The surface covered by this nanobody was largely helical: an exposed helix face with a nonpolar middle and charged residues at one end, the loop following it, and a neighbouring stretch of helix and loop. It belonged to U2 small nuclear ribonucleoprotein B from Giardia intestinalis, and the sequence used may represent a single domain. All structures and effects on binding were computed, not measured.

Target sequence: MNMLERNGTILFSEIDDRLTSQQIREALFVACSSFGPVLRVSSNRKALRGKAFVVFLCFPDAVACAARLHGTSFLSASLNAQIV

Starting nanobody, numbered sequentially and not by an antibody scheme: QVQLVESGGGLVQAGGSLRLSCAASGRTSSIVAVGWFRQAQGKEREFVATINWETGRTYYTNSVKGRFTISRDDATNTVYLQMNSLKPEDTAIYYCAALTGSRPPGSRTIDYGLYWGQGTQVTVSS

At the start, the binder's framework residues F37, F47 and W116 lay along the target helix from E26 to S33, while its E44 and R45 formed salt bridges with target R25 and E26, respectively. CDR2 covered target S33 to P37 and reached D61. CDR3 met target A27, V30 and A31, along with the patch formed by L69, T72, S73 and F74.

Round 1 changed Y to N at position 59, in CDR2, and the predicted effect on binding was positive. The tyrosine had rested against target S33, F35, G36 and P37. Asparagine stayed against G36 and P37 and formed a hydrogen bond to the backbone of S33. A short amide plausibly suited this helix end, where backbone groups are exposed. The variant became the current lead.

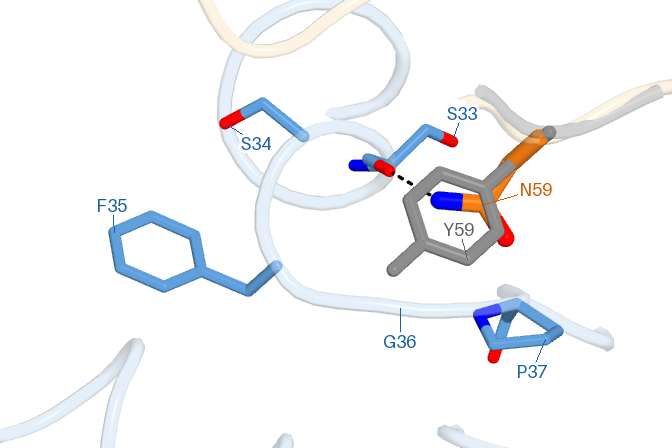
Y to N at position 59, with the old side chain in gray, the new one in orange and target S33 to P37 in blue. Only one of the repeated predictions is pictured each time, with dashes for its possible hydrogen bonds; a bond that most other predictions lack is treated as absent in the text.

In round 2, the binder bearing V to Y at position 32, in CDR1, was predicted to hold the target about as well as the current lead. Valine had made no consistent contact, whereas tyrosine reached target F35. Binder I110 and D111 also made new hydrogen bonds with target S73. The added contacts brought no clear benefit, and valine stayed.

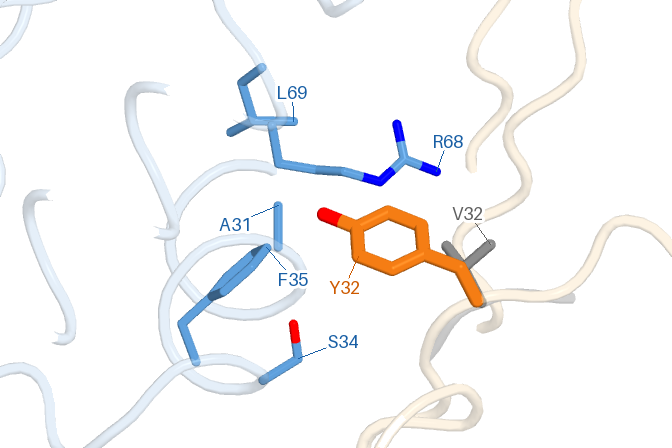
V to Y at position 32, near target A31, S34, F35, R68 and L69.

With N to P at position 59 in round 3, modelled recognition of the target was far poorer. Proline only grazed target S33 to G36 and lacked the asparagine's hydrogen bond, and binder R57 lost its bond to the backbone of target F35. Proline cannot donate a hydrogen bond and constrains the chain, so it may have distorted this part of CDR2. N59 was retained.

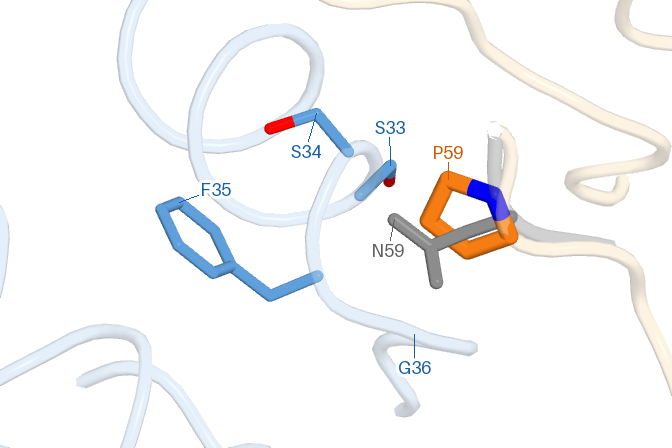
N to P at position 59 beside target S33 to G36, with the old binder superimposed on the new pose.

Round 4 changed N to L at position 52, in CDR2, with a strongly negative effect on predicted binding. Leucine still touched target S34 but could not hydrogen-bond to its backbone. Binder F47 also came away from target S33, and binder N59 from target G36, suggesting that the bulkier, branched side chain unsettled its neighbours. The edit was dropped.

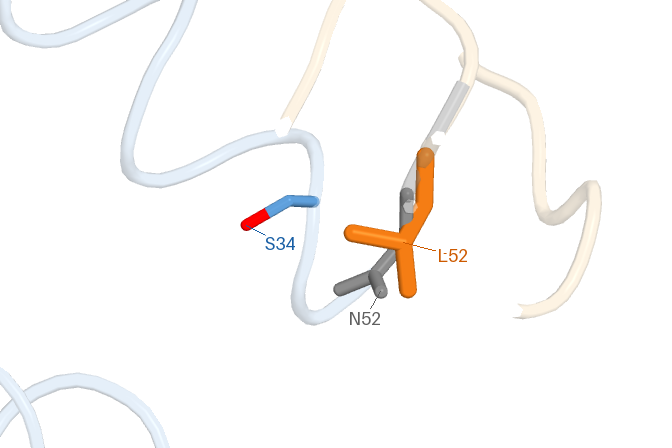
N to L at position 52, next to target S34.

The binder bearing T to H at position 50, in round 5, was expected to stick far less well than the current lead. This CDR2 threonine had sat against target S33. The variant could not be placed reliably on the target, so its contacts were unknown, though a ring may have been too large for the space. Threonine stayed.

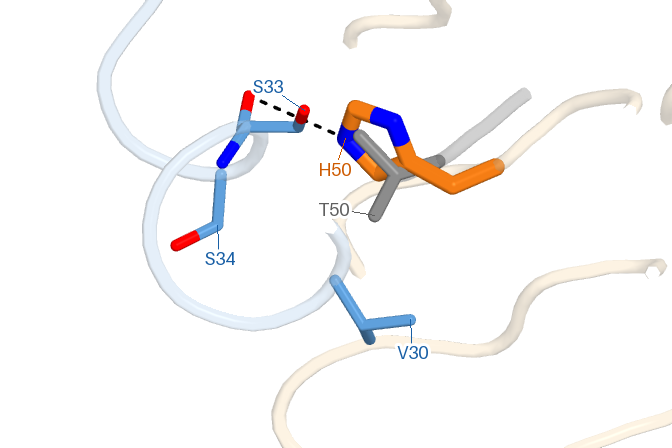
T to H at position 50, with target V30, S33 and S34.

In round 6, with L to I at position 114 in CDR3, predicted recognition was intact. Isoleucine kept the contact with target A27 and exchanged V30 for F74, while binder F37 lost touch with target E26. Either aliphatic side chain seemed adequate for this nonpolar patch, and the current lead kept leucine.

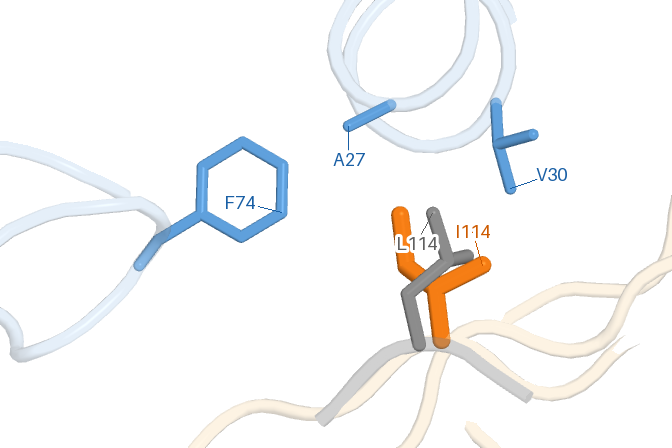
L to I at position 114, facing target A27, V30 and F74.

Round 7 changed R to H at position 57, in CDR2, and the computed effect on binding was neutral. Arginine had formed a salt bridge with target D61 and a hydrogen bond to the backbone of F35, whereas histidine made no lasting contact. Binder N59 also left target G36 and touched S33 without its hydrogen bond. The arginine's interactions apparently added little overall, perhaps because water competed for them. R57 remained.

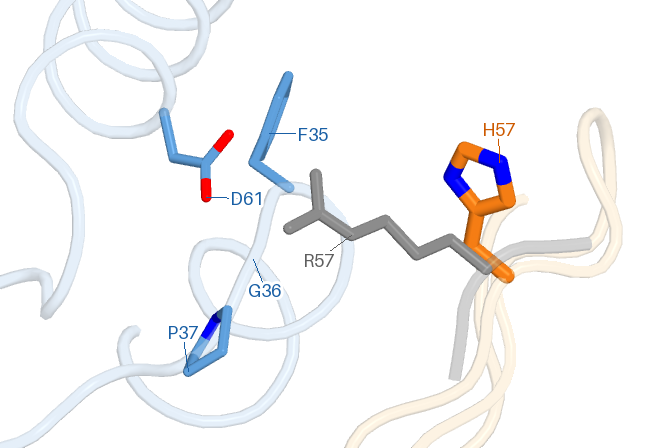
R to H at position 57, with target F35, G36, P37 and D61.

In round 8, the binder bearing D to Y at position 111, in CDR3, was predicted to stick better than the current lead. Aspartate had only brushed target S73, while tyrosine settled against it, and binder I110 gained a backbone-to-backbone hydrogen bond with the same serine. That bond had also appeared in round 2 without benefit, so the ring's broader contact or the removal of a charge seemed the likelier cause. The edit was carried forward.

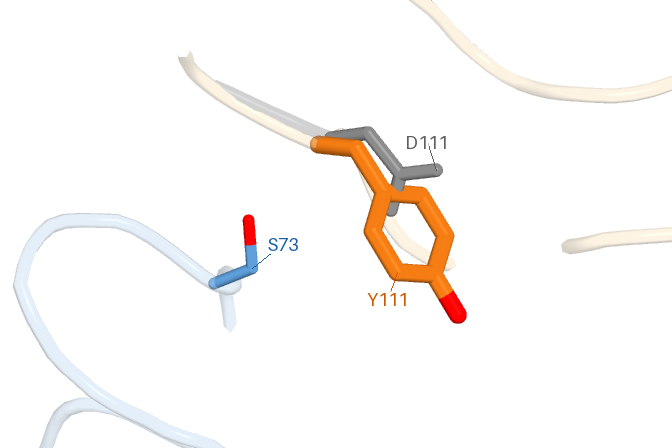
D to Y at position 111, beside target S73.

With T to Y at position 50 in round 9, computed recognition was far poorer. In the current lead, threonine fitted against target V30 and S33 and hydrogen-bonded to the S33 backbone. No trustworthy arrangement emerged for the tyrosine variant, and it was discarded. Together with the histidine result, this suggested too little room for a ring against the helix.

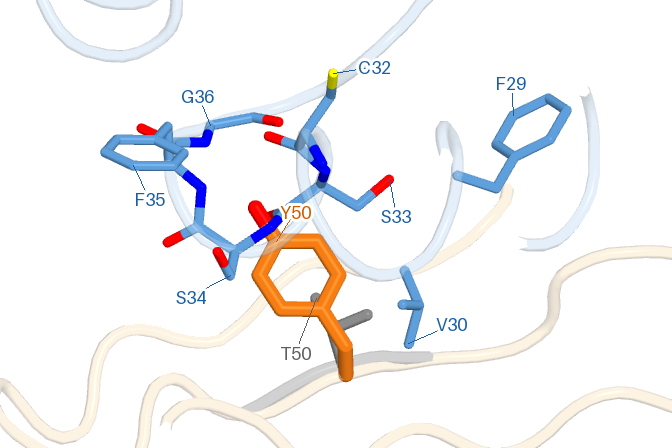
T to Y at position 50 near target F29 to G36, with the variant superimposed on the earlier design's pose.

Round 10 changed G to A at position 101, in CDR3, and the effect on modelled binding was positive. Neither residue made a persistent contact with the target, so the contacts did not explain the gain. Alanine allows fewer backbone conformations than glycine and may have steadied the loop. A101 became part of the current lead.

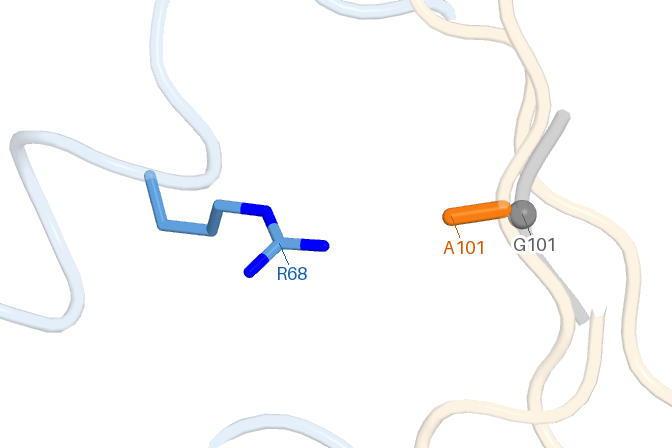
G to A at position 101, with target R68.

The binder bearing Y to D at position 111, in round 11, was expected to hold the target less well than the current lead. Restoring aspartate reduced the contact with target S73 to a glancing one, with no other contact changes. This agreed with round 8, and tyrosine stayed.

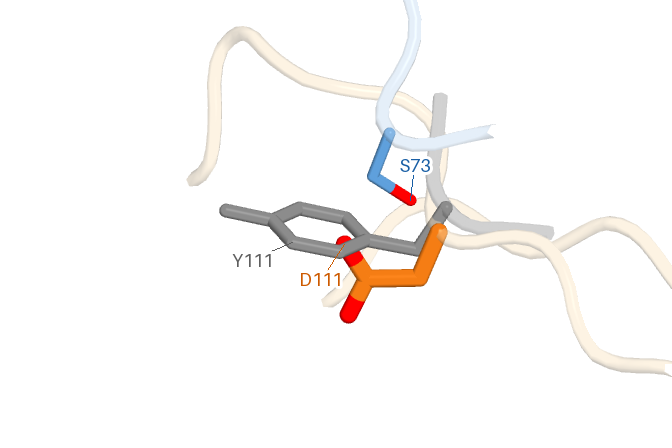
Y to D at position 111, next to target S73.

In round 12, with N to Y at position 59, predicted recognition was far poorer. The restored tyrosine lay against target S33 and P37 but gave up the backbone hydrogen bond and the G36 contact. Binder T50 also lost its contact with target V30 and its bond to S33. The larger residue may have kept CDR2 from seating closely, and asparagine was retained.

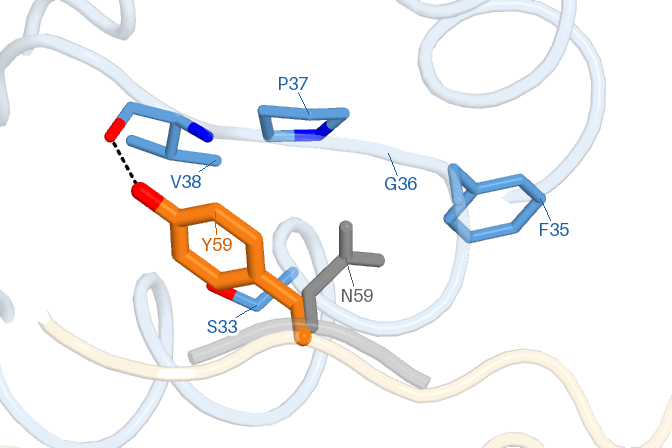
N to Y at position 59, with target S33, F35, G36, P37 and V38.

Round 13 changed Y to H at position 112, in CDR3, with a neutral effect on predicted binding. Tyrosine had covered target L69, T72 and F74, with a hydrogen bond to R68 and a backbone hydrogen bond to S73. Histidine maintained none of these, and binder T50 and T109 lost contacts too. However, binder Y111 reached target L69, binder R108 bonded to the backbone of target G71, and binder R57 leaned on target F35. This rearrangement may have offset the losses. The current lead kept Y112.

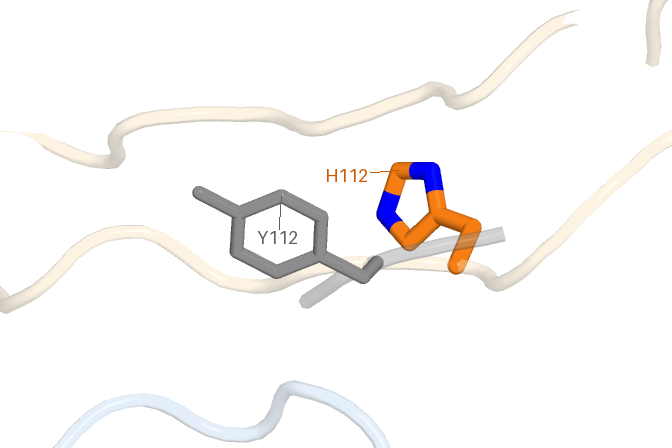
Y to H at position 112, with the old binder superimposed on the new pose and no target residue near enough to draw.

In round 14, the binder bearing I to V at position 110, in CDR3, was predicted to stick better than the current lead. Both residues touched target T72 and made a backbone-to-backbone hydrogen bond with S73, leaving the improvement unexplained by contacts. The smaller side chain may simply have fitted more easily. Valine was carried forward.

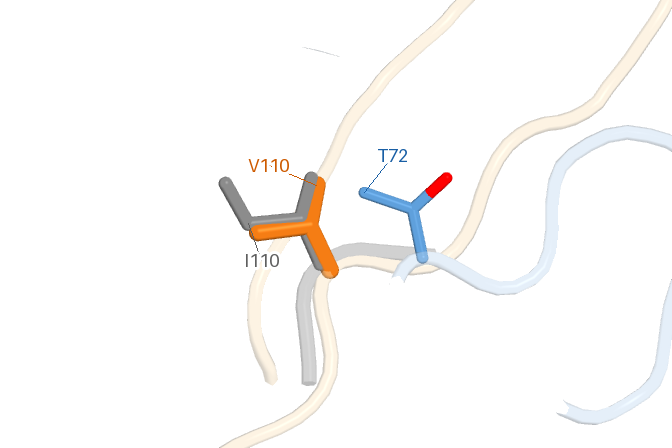
I to V at position 110, beside target T72.

With Y to Q at position 112 in round 15, modelled recognition was poorer. Glutamine lost the tyrosine's hold on target L69, T72, S73 and F74, and binder Y111 moved onto L69 and T72. Histidine had also let go without a penalty, but here binder V110 lost its T72 contact and its backbone bond to S73, while binder R103 came near the similarly charged target R68. Those wider changes may have made the difference. Tyrosine stayed.

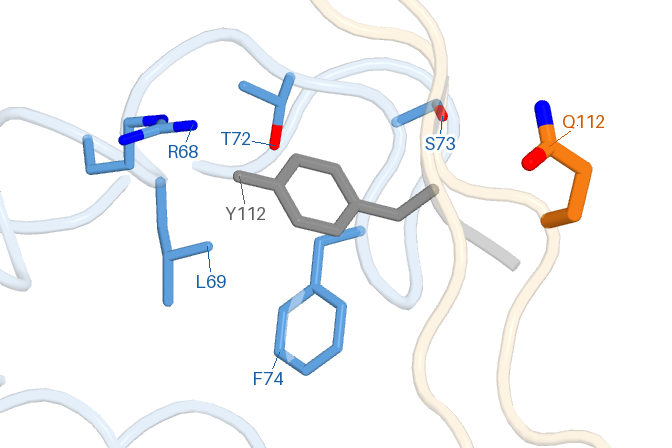
Y to Q at position 112, with target R68, L69, T72, S73 and F74.

Round 16 repeated Y to D at position 111, now alongside V110, and the computed effect on binding was negative. Aspartate again scarcely reached target S73, where the ring had rested. The preference for tyrosine thus survived the change next door, and the current lead was unchanged.

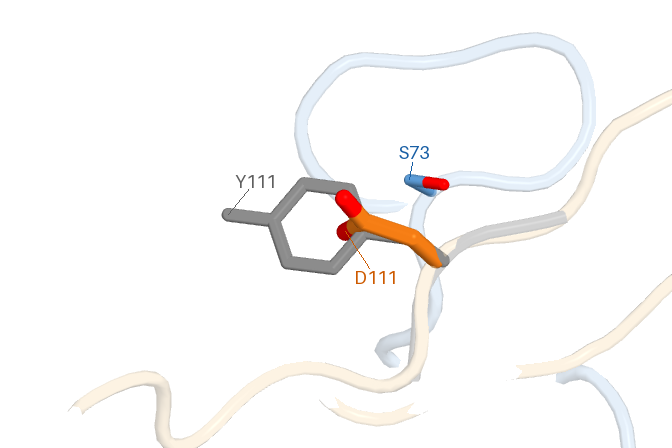
Y to D at position 111, shown with target S73.

The binder bearing L to E at position 99, in round 17, was expected to stick far less well than the current lead. This CDR3 leucine had spanned target A31 and F74, and glutamate kept only A31. Binder F37 also lost target E26, and binder V110 lost target T72. Placing a carboxylate in a nonpolar site without a partner was probably costly. The edit was dropped.

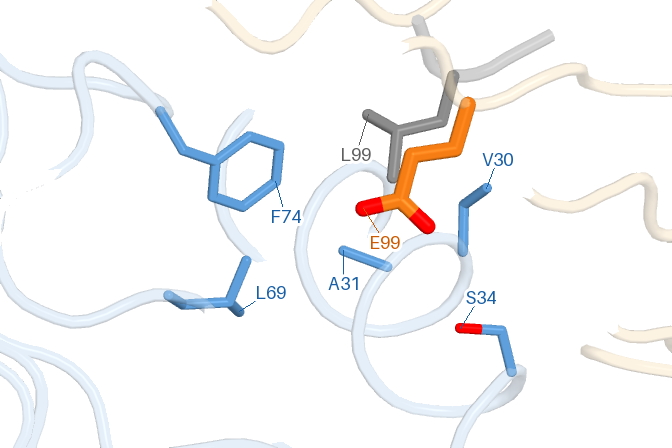
L to E at position 99, among target V30, A31, S34, L69 and F74.

In round 18, with N to A at position 52, predicted recognition was intact. Alanine stayed against target S34 without the asparagine's hydrogen bond to its backbone. That bond therefore seemed dispensable, and the leucine penalty in round 4 more likely reflected bulk or shape. The current lead kept asparagine.

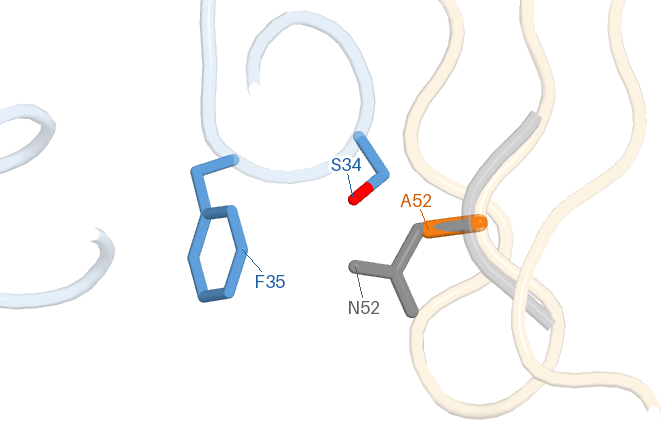
N to A at position 52, beside target S34 and F35.

The best design overall was the one reached in round 14, with a confidently modelled interface and far better predicted binding than the start. It combined Y to N at position 59, G to A at position 101, I to V at position 110 and D to Y at position 111.

Final sequence: QVQLVESGGGLVQAGGSLRLSCAASGRTSSIVAVGWFRQAQGKEREFVATINWETGRTNYTNSVKGRFTISRDDATNTVYLQMNSLKPEDTAIYYCAALTASRPPGSRTVYYGLYWGQGTQVTVSS

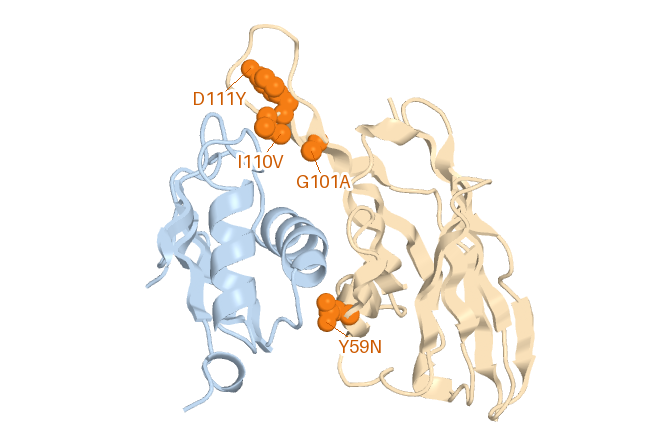
The whole final complex, with the target in pale blue, the binder in pale orange and side chains that differ from the start as orange spheres.

The predictions favored a binder that laid nonpolar side chains along the target helix and compact ones at its end. Binder F37, F47 and W116 covered the helix, and salt bridges joined binder E44, R45 and E54 to target R25, E26 and R68, respectively, although none of these positions was edited. Around target S33 to P37, the favored CDR2 had threonine at 50, asparagine or alanine at 52 and asparagine at 59, while 57 accepted arginine or histidine.

In CDR3, the predictions favored leucine at 99 against target A31 and F74, alanine at 101, and leucine or isoleucine at 114. Along target T72 to F74, they favored binder V110 with its backbone paired to S73, tyrosine at 111, and tyrosine at 112, where histidine was tolerated. The binder edits they argued against most strongly were rings at 50, leucine at 52, proline or tyrosine at 59 and glutamate at 99, followed by aspartate at 111 and glutamine at 112.